Client: The target is tartronate semialdehyde reductase from bacteria, possibly one domain of it, and the binder is a nanobody.
Target sequence: MTIKVGFIGLGIMGKPMSKNLLKAGYSLVVSDRNPEAIADVIAAGAETATTPKAIAEQCDVIITMLPNSPHVKEVALGENGIIEGAKPGTVVIDMSSIAPLASREISEALKAKGIDMLDAPVSGGEPKAIDGTPVGDGRRR
Starting nanobody sequence: QVQLVESGGGLVQAGGSLRLSCAASGFTLSNAIVYWYRQAPGKEREWVAAIIVDDGKTEYADSVKGRFTISRDNAKNTVYLQMNSLKPEDTAVYYCYVAYSRSYWGQGTQVTVSA
Each effect on binding is a computed judgment, based on how a structure prediction model rated the interface; the structures are predicted too, and nothing here is measured.

Client: Take Y100T/S101D first, two neighbours in CDR3 of the nanobody. How does the pair do against the starting design?

Consultant: Computed binding goes up, so this mutant becomes the reference. The contacts hardly show why. Residue 100 keeps its backbone hydrogen bonds with T50 of the target, and residue 101 still uses its backbone to bond Q58. Both links survive the new side chains, and since the substitutions came together, neither can take the credit.

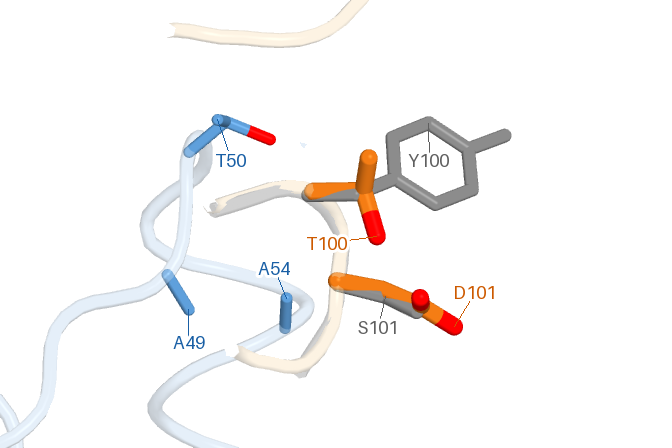
Y100T/S101D beside target residues A49, T50 and A54, with the old side chains gray, the new ones orange and the target blue. Each close-up shows one of several predicted models, with close polar atoms joined by dashes; a bond that most other predictions lack is treated as absent in the text.

Client: Next is Y97K, also in CDR3. What happens when that tyrosine becomes lysine?

Consultant: The mutant scores far below the reference, which stays as it is. Y97 lies against target residues I42 and T48, and its side chain hydrogen-bonds to the backbone of T48. With lysine, the model no longer places the residue reliably. A likely reason is that a flexible, charged chain is a poor replacement for an aromatic ring against I42.

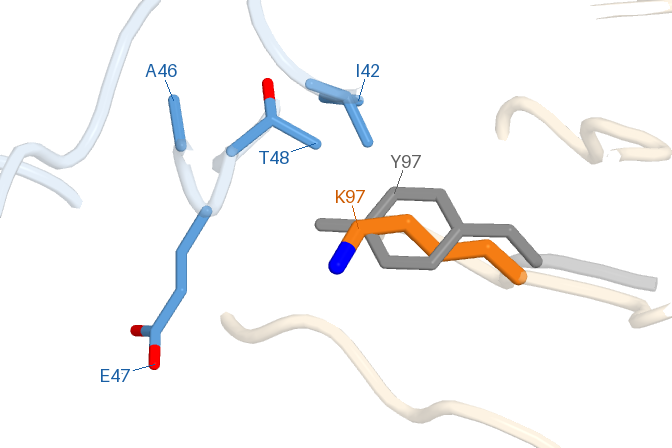
Y97K, with target residues I42, A46, E47 and T48.

Client: And R102T, further along CDR3?

Consultant: Predicted affinity is much lower, and R102 stays. The arginine makes only light contact with T48 and Q58 of the target; the threonine keeps a little of T48 and loses Q58. The shorter side chain probably gives up reach, though such a small change in contacts doesn't fully explain so large a drop.

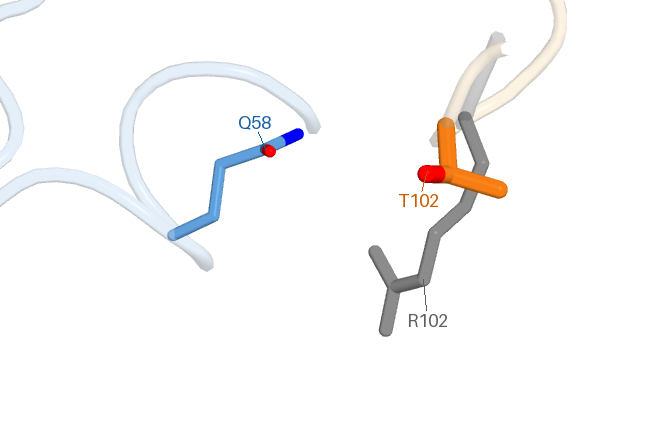
R102T, with target residue Q58.

Client: What about T100H/S103T, which changes two CDR3 positions at once?

Consultant: It is far less likely to bind, by the model, so neither substitution is kept. In the reference, T100 bonds to T50 through its backbone, while S103 lightly touches E47 and T48 of the target. Neither new residue is placed with confidence. Both side chains are larger than the ones they replace, which may crowd this stretch, but the pair can't say which one does the harm.

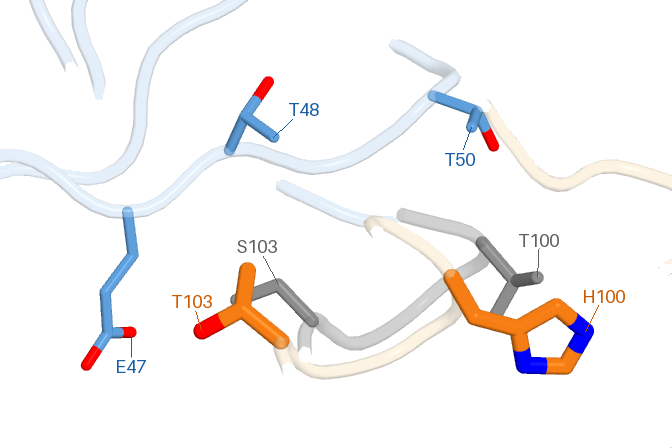
T100H/S103T, with target residues E47, T48 and T50.

Client: Then S103D on its own?

Consultant: The modelled interaction gets much weaker, and serine remains. S103 has only a slight contact with E47 and T48, and the aspartate has no dependable position there. Putting a negative charge beside the target's glutamate, E47, plausibly causes repulsion.

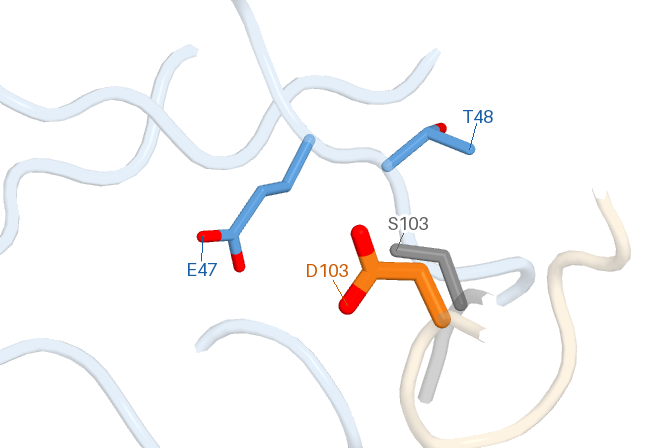
S103D, with target residues E47 and T48.

Client: Moving to CDR1, how does Y35T compare?

Consultant: It falls far below the reference in the model, so Y35 is retained. That tyrosine covers a greasy patch on the target's helices: P35, I38, A39 and I42. Threonine is not confidently placed against any of them. It is probably too small to fill the space of an aromatic ring.

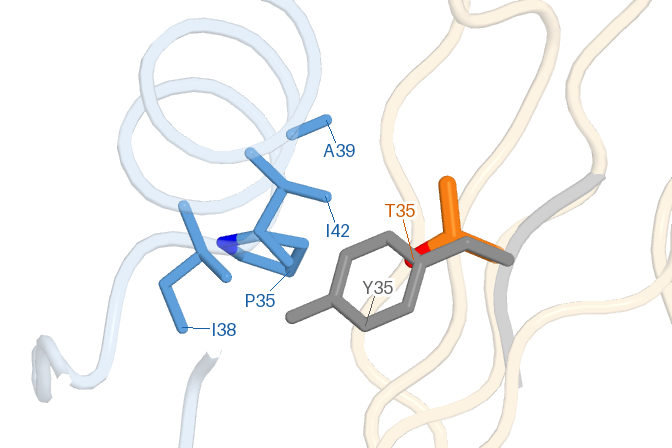
Y35T, with target residues P35, I38, A39 and I42.

Client: Also in CDR1, I33D swaps a greasy residue for a charged one. What is the result?

Consultant: Computed binding goes up, and I33D joins Y100T/S101D in the reference. Residue 33 sits against the target's T50 both before and after. An acidic side chain may suit that polar threonine better than isoleucine does. Elsewhere, the nanobody's E59 in CDR2 now rests against P35 of the target.

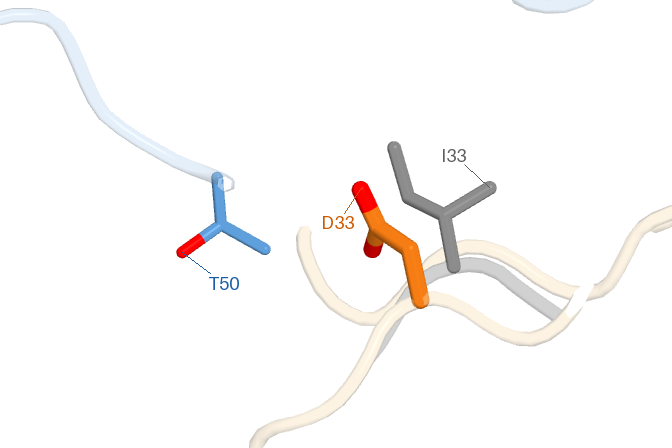
I33D, with target residue T50.

Client: D54I goes the other way, from charged to greasy, in CDR2. Does it matter?

Consultant: It does: this mutant is more likely to bind, by the model, and is carried forward as the new reference. Yet residue 54 has no steady contact with the target before or after the substitution, so the contacts leave the gain unexplained.

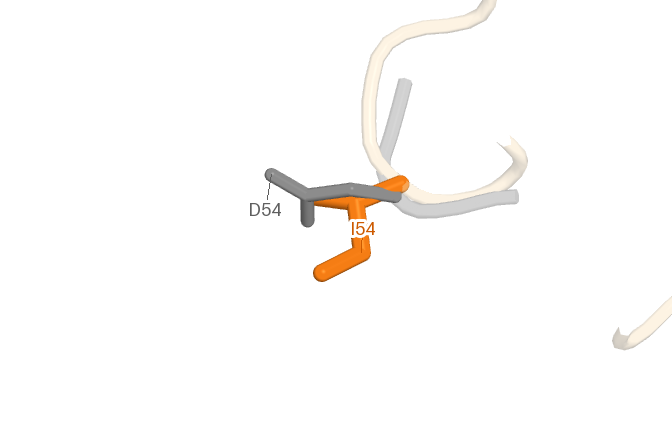
D54I, where no target residue is close enough to be drawn.

Client: Back at CDR3, how does S103H fare?

Consultant: Predicted affinity drops sharply, and the reference is unchanged. The serine's light touch on E47 and T48 gives way to a histidine the model can't place reliably. Histidine is much bulkier, so a lack of room is a reasonable guess.

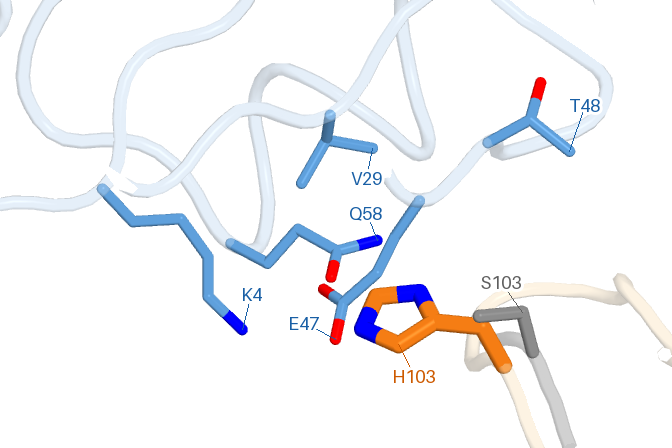
S103H, with target residues K4, V29, E47, T48 and Q58.

Client: T100Y/D101P alters both residues from the first mutant again. Where does it land?

Consultant: Far below the reference, by the model's score, so T100 and D101 stay. Both bond to the target through their backbones, T100 to T50 and D101 to Q58, and neither replacement is confidently positioned. Proline restricts the backbone and may disturb those bonds, but the tyrosine changed alongside it, so the blame can't be divided.

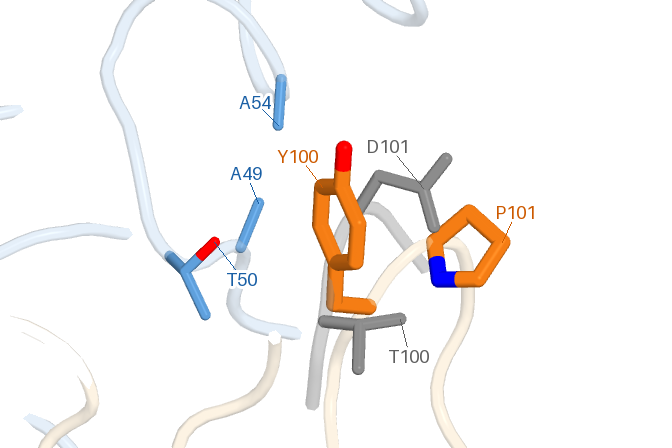
T100Y/D101P, with target residues A49, T50 and A54.

Client: Y97K comes up a second time, now on a reference that also carries D33 and I54. Does the background change the answer?

Consultant: No, the modelled interaction is again much weaker, and Y97 remains. The tyrosine still lies against I42 and T48 and bonds to the T48 backbone, and the lysine still has no trustworthy placement. The two newer substitutions don't make up for losing the aromatic ring.

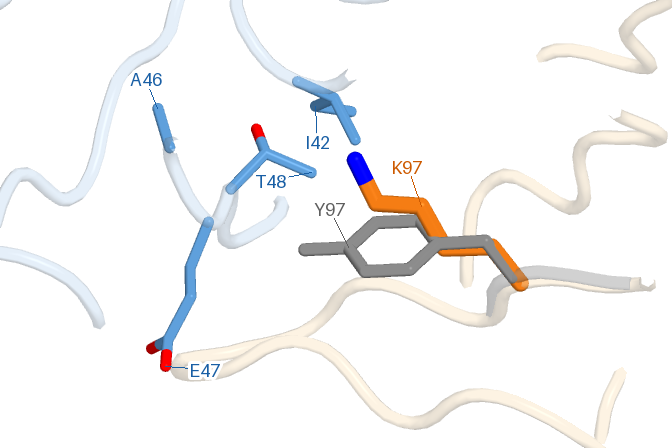
Y97K laid onto the earlier design's pose, with target residues I42, A46, E47 and T48.

Client: What does T100K/S103A do?

Consultant: It scores far below the reference, and both substitutions are dropped. The backbone bonds of T100 to T50 and the slight contact of S103 with E47 and T48 are no longer modelled with confidence. The long, charged lysine may fit poorly where threonine sits, but alanine also removes the serine's hydroxyl, and the two effects aren't separated.

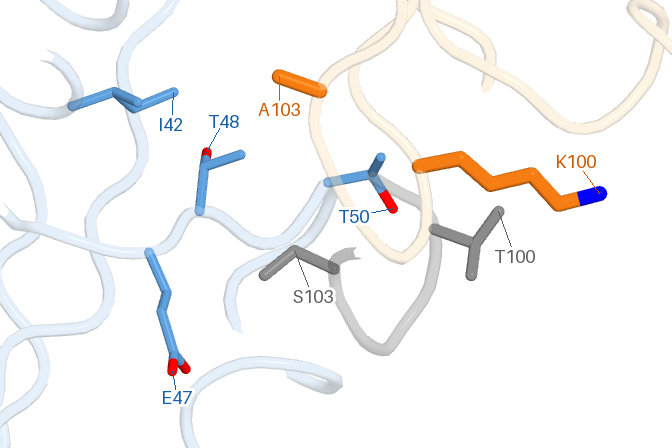
T100K/S103A, with target residues I42, E47, T48 and T50.

Client: And N31D, in CDR1?

Consultant: Computed binding stays about level, so the reference keeps N31. Residue 31 has no steady contact with the target as asparagine or as aspartate, which fits the lack of effect.

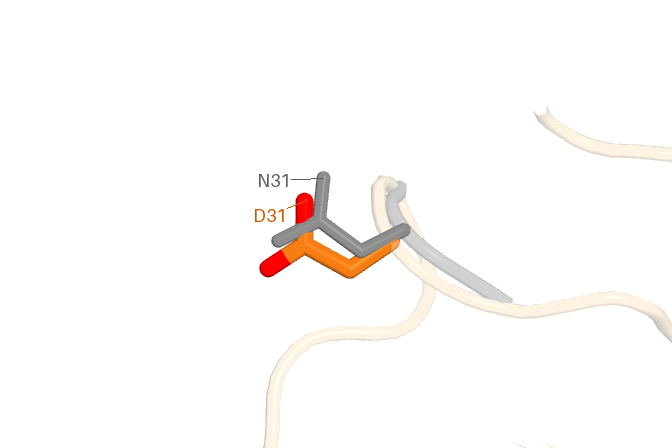
N31D, where no target residue is close enough to be drawn.

Client: D101Y tests residue 101 alone. What is the verdict?

Consultant: This mutant is far less likely to bind, by the model, and D101 is kept. That is surprising on contacts alone: the aspartate sits near a like charge, the target's E57, and tyrosine removes that clash while keeping the backbone bond to Q58. The contacts don't explain the loss.

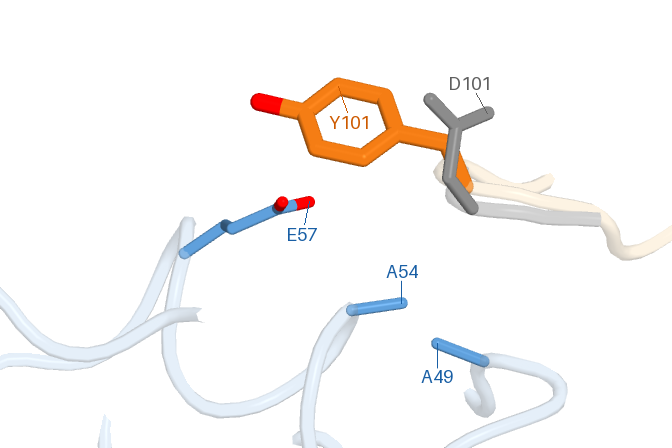
D101Y, with target residues A49, A54 and E57.

Client: How about D33H/D101L, which replaces two acidic residues, one in CDR1 and one in CDR3?

Consultant: Predicted affinity is much lower, and both aspartates stay. D33's contact with T50 and D101's backbone bond to Q58 both drop out of the confident picture. Losing two negative charges may matter, but this pair can't show which position counts more.

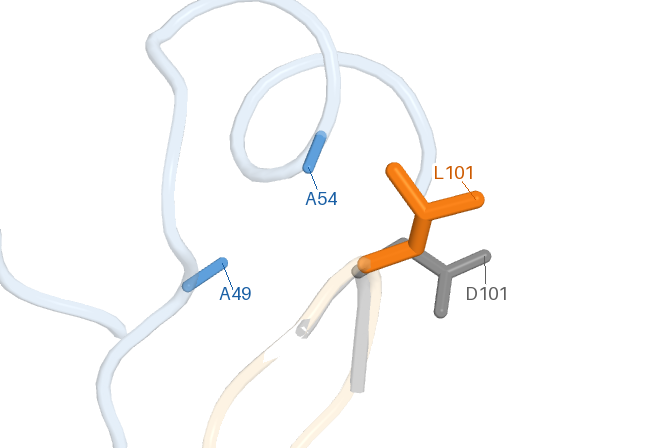
The D101L half of D33H/D101L, with target residues A49 and A54.

Client: Y97F takes only the hydroxyl off that tyrosine. Is the ring enough?

Consultant: Not by the model, which scores it far below the reference. Phenylalanine still lies against I42 and T48 but loses the side-chain hydrogen bond to the T48 backbone. S103 picks up a bond to that same backbone, yet the score doesn't recover. The tyrosine's hydroxyl therefore seems to matter as well as its ring.

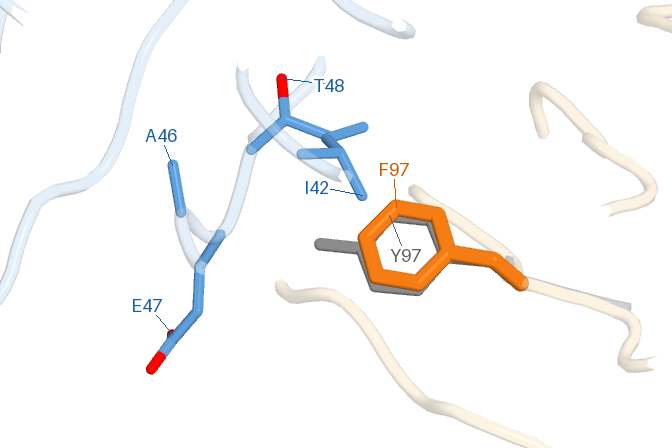
Y97F, with target residues I42, A46, E47 and T48.

Client: D33S/Y35R changes two CDR1 positions. What follows?

Consultant: The modelled interaction gets much weaker, and the reference holds. D33 touches T50, and Y35 covers I38, A39 and I42; neither replacement is reliably placed. Arginine's charge is a likely mismatch for that greasy patch, though the serine may contribute too.

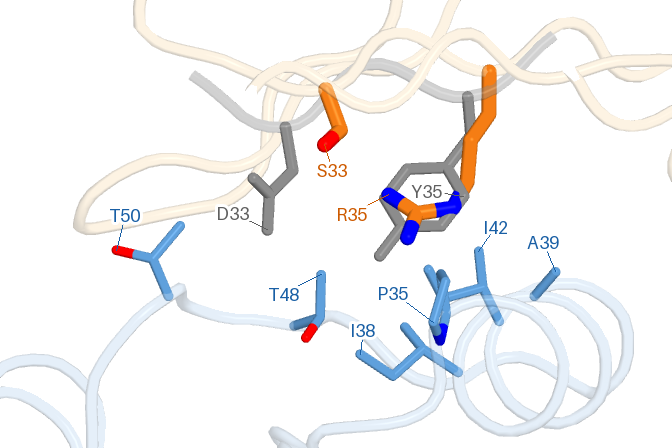
D33S/Y35R, with target residues P35, I38, A39, I42, T48 and T50.

Client: And E59D/Y97A, across CDR2 and CDR3?

Consultant: Computed binding goes down sharply, and neither substitution is kept. E59 rests against P35, while Y97 has its contacts with I42 and T48; both are lost from the confident model. Alanine has neither ring nor hydroxyl, which probably hurts, but the shorter acid at 59 isn't tested separately.

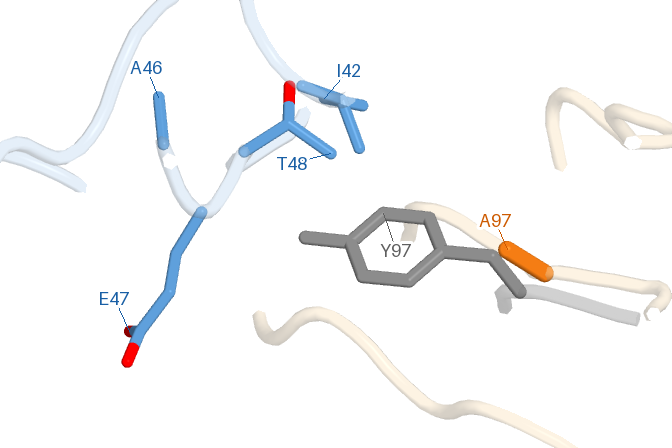
The Y97A half of E59D/Y97A, with target residues I42, A46, E47 and T48.

Client: Which design is the overall best?

Consultant: The reference carrying I33D, D54I, Y100T and S101D. The model scores it far above the starting nanobody, with moderate confidence in the interface.
Final nanobody sequence: QVQLVESGGGLVQAGGSLRLSCAASGFTLSNADVYWYRQAPGKEREWVAAIIVIDGKTEYADSVKGRFTISRDNAKNTVYLQMNSLKPEDTAVYYCYVATDRSYWGQGTQVTVSA

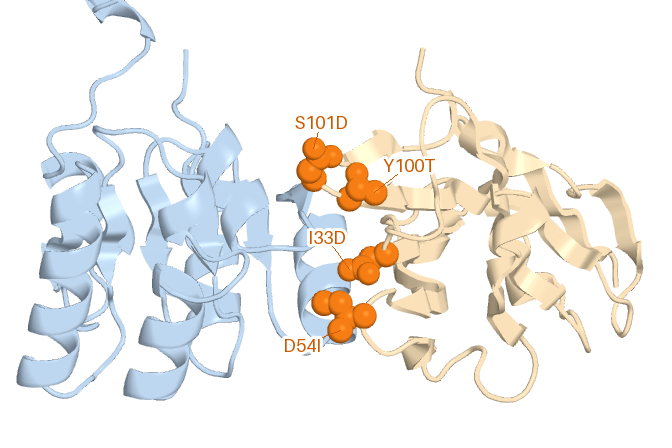
The whole final complex, target pale blue and nanobody pale orange, with the side chains that differ from the start as orange spheres.

Client: So what does this target want from a binder?

Consultant: The predictions favor aromatic side chains over the greasy helix patch around I38, A39 and I42. Y35 serves there, and small threonine fails. Y97 needs both its ring and its hydroxyl, to reach I42 and the T48 backbone; lysine and phenylalanine each fail alone. Y37, W47, I52 and W105 also contact the helices, but they were never varied.

Around the T48 to T50 stretch, the predictions favor small or polar residues. Serine suits 103, where aspartate and histidine each fail. Threonine at 100 does well beside D101, while histidine, lysine and tyrosine fail there only in pairs. Aspartate beats isoleucine at 33; histidine and serine were tried there only alongside other changes. R102 is worth keeping over threonine.

Aspartate at 101 is favored over tyrosine despite its closeness to E57, and isoleucine at 54 helps without touching the target; both remain unexplained. What to avoid, on these predictions, is trimming or charging the two key tyrosines, and adding bulk or negative charge at 103.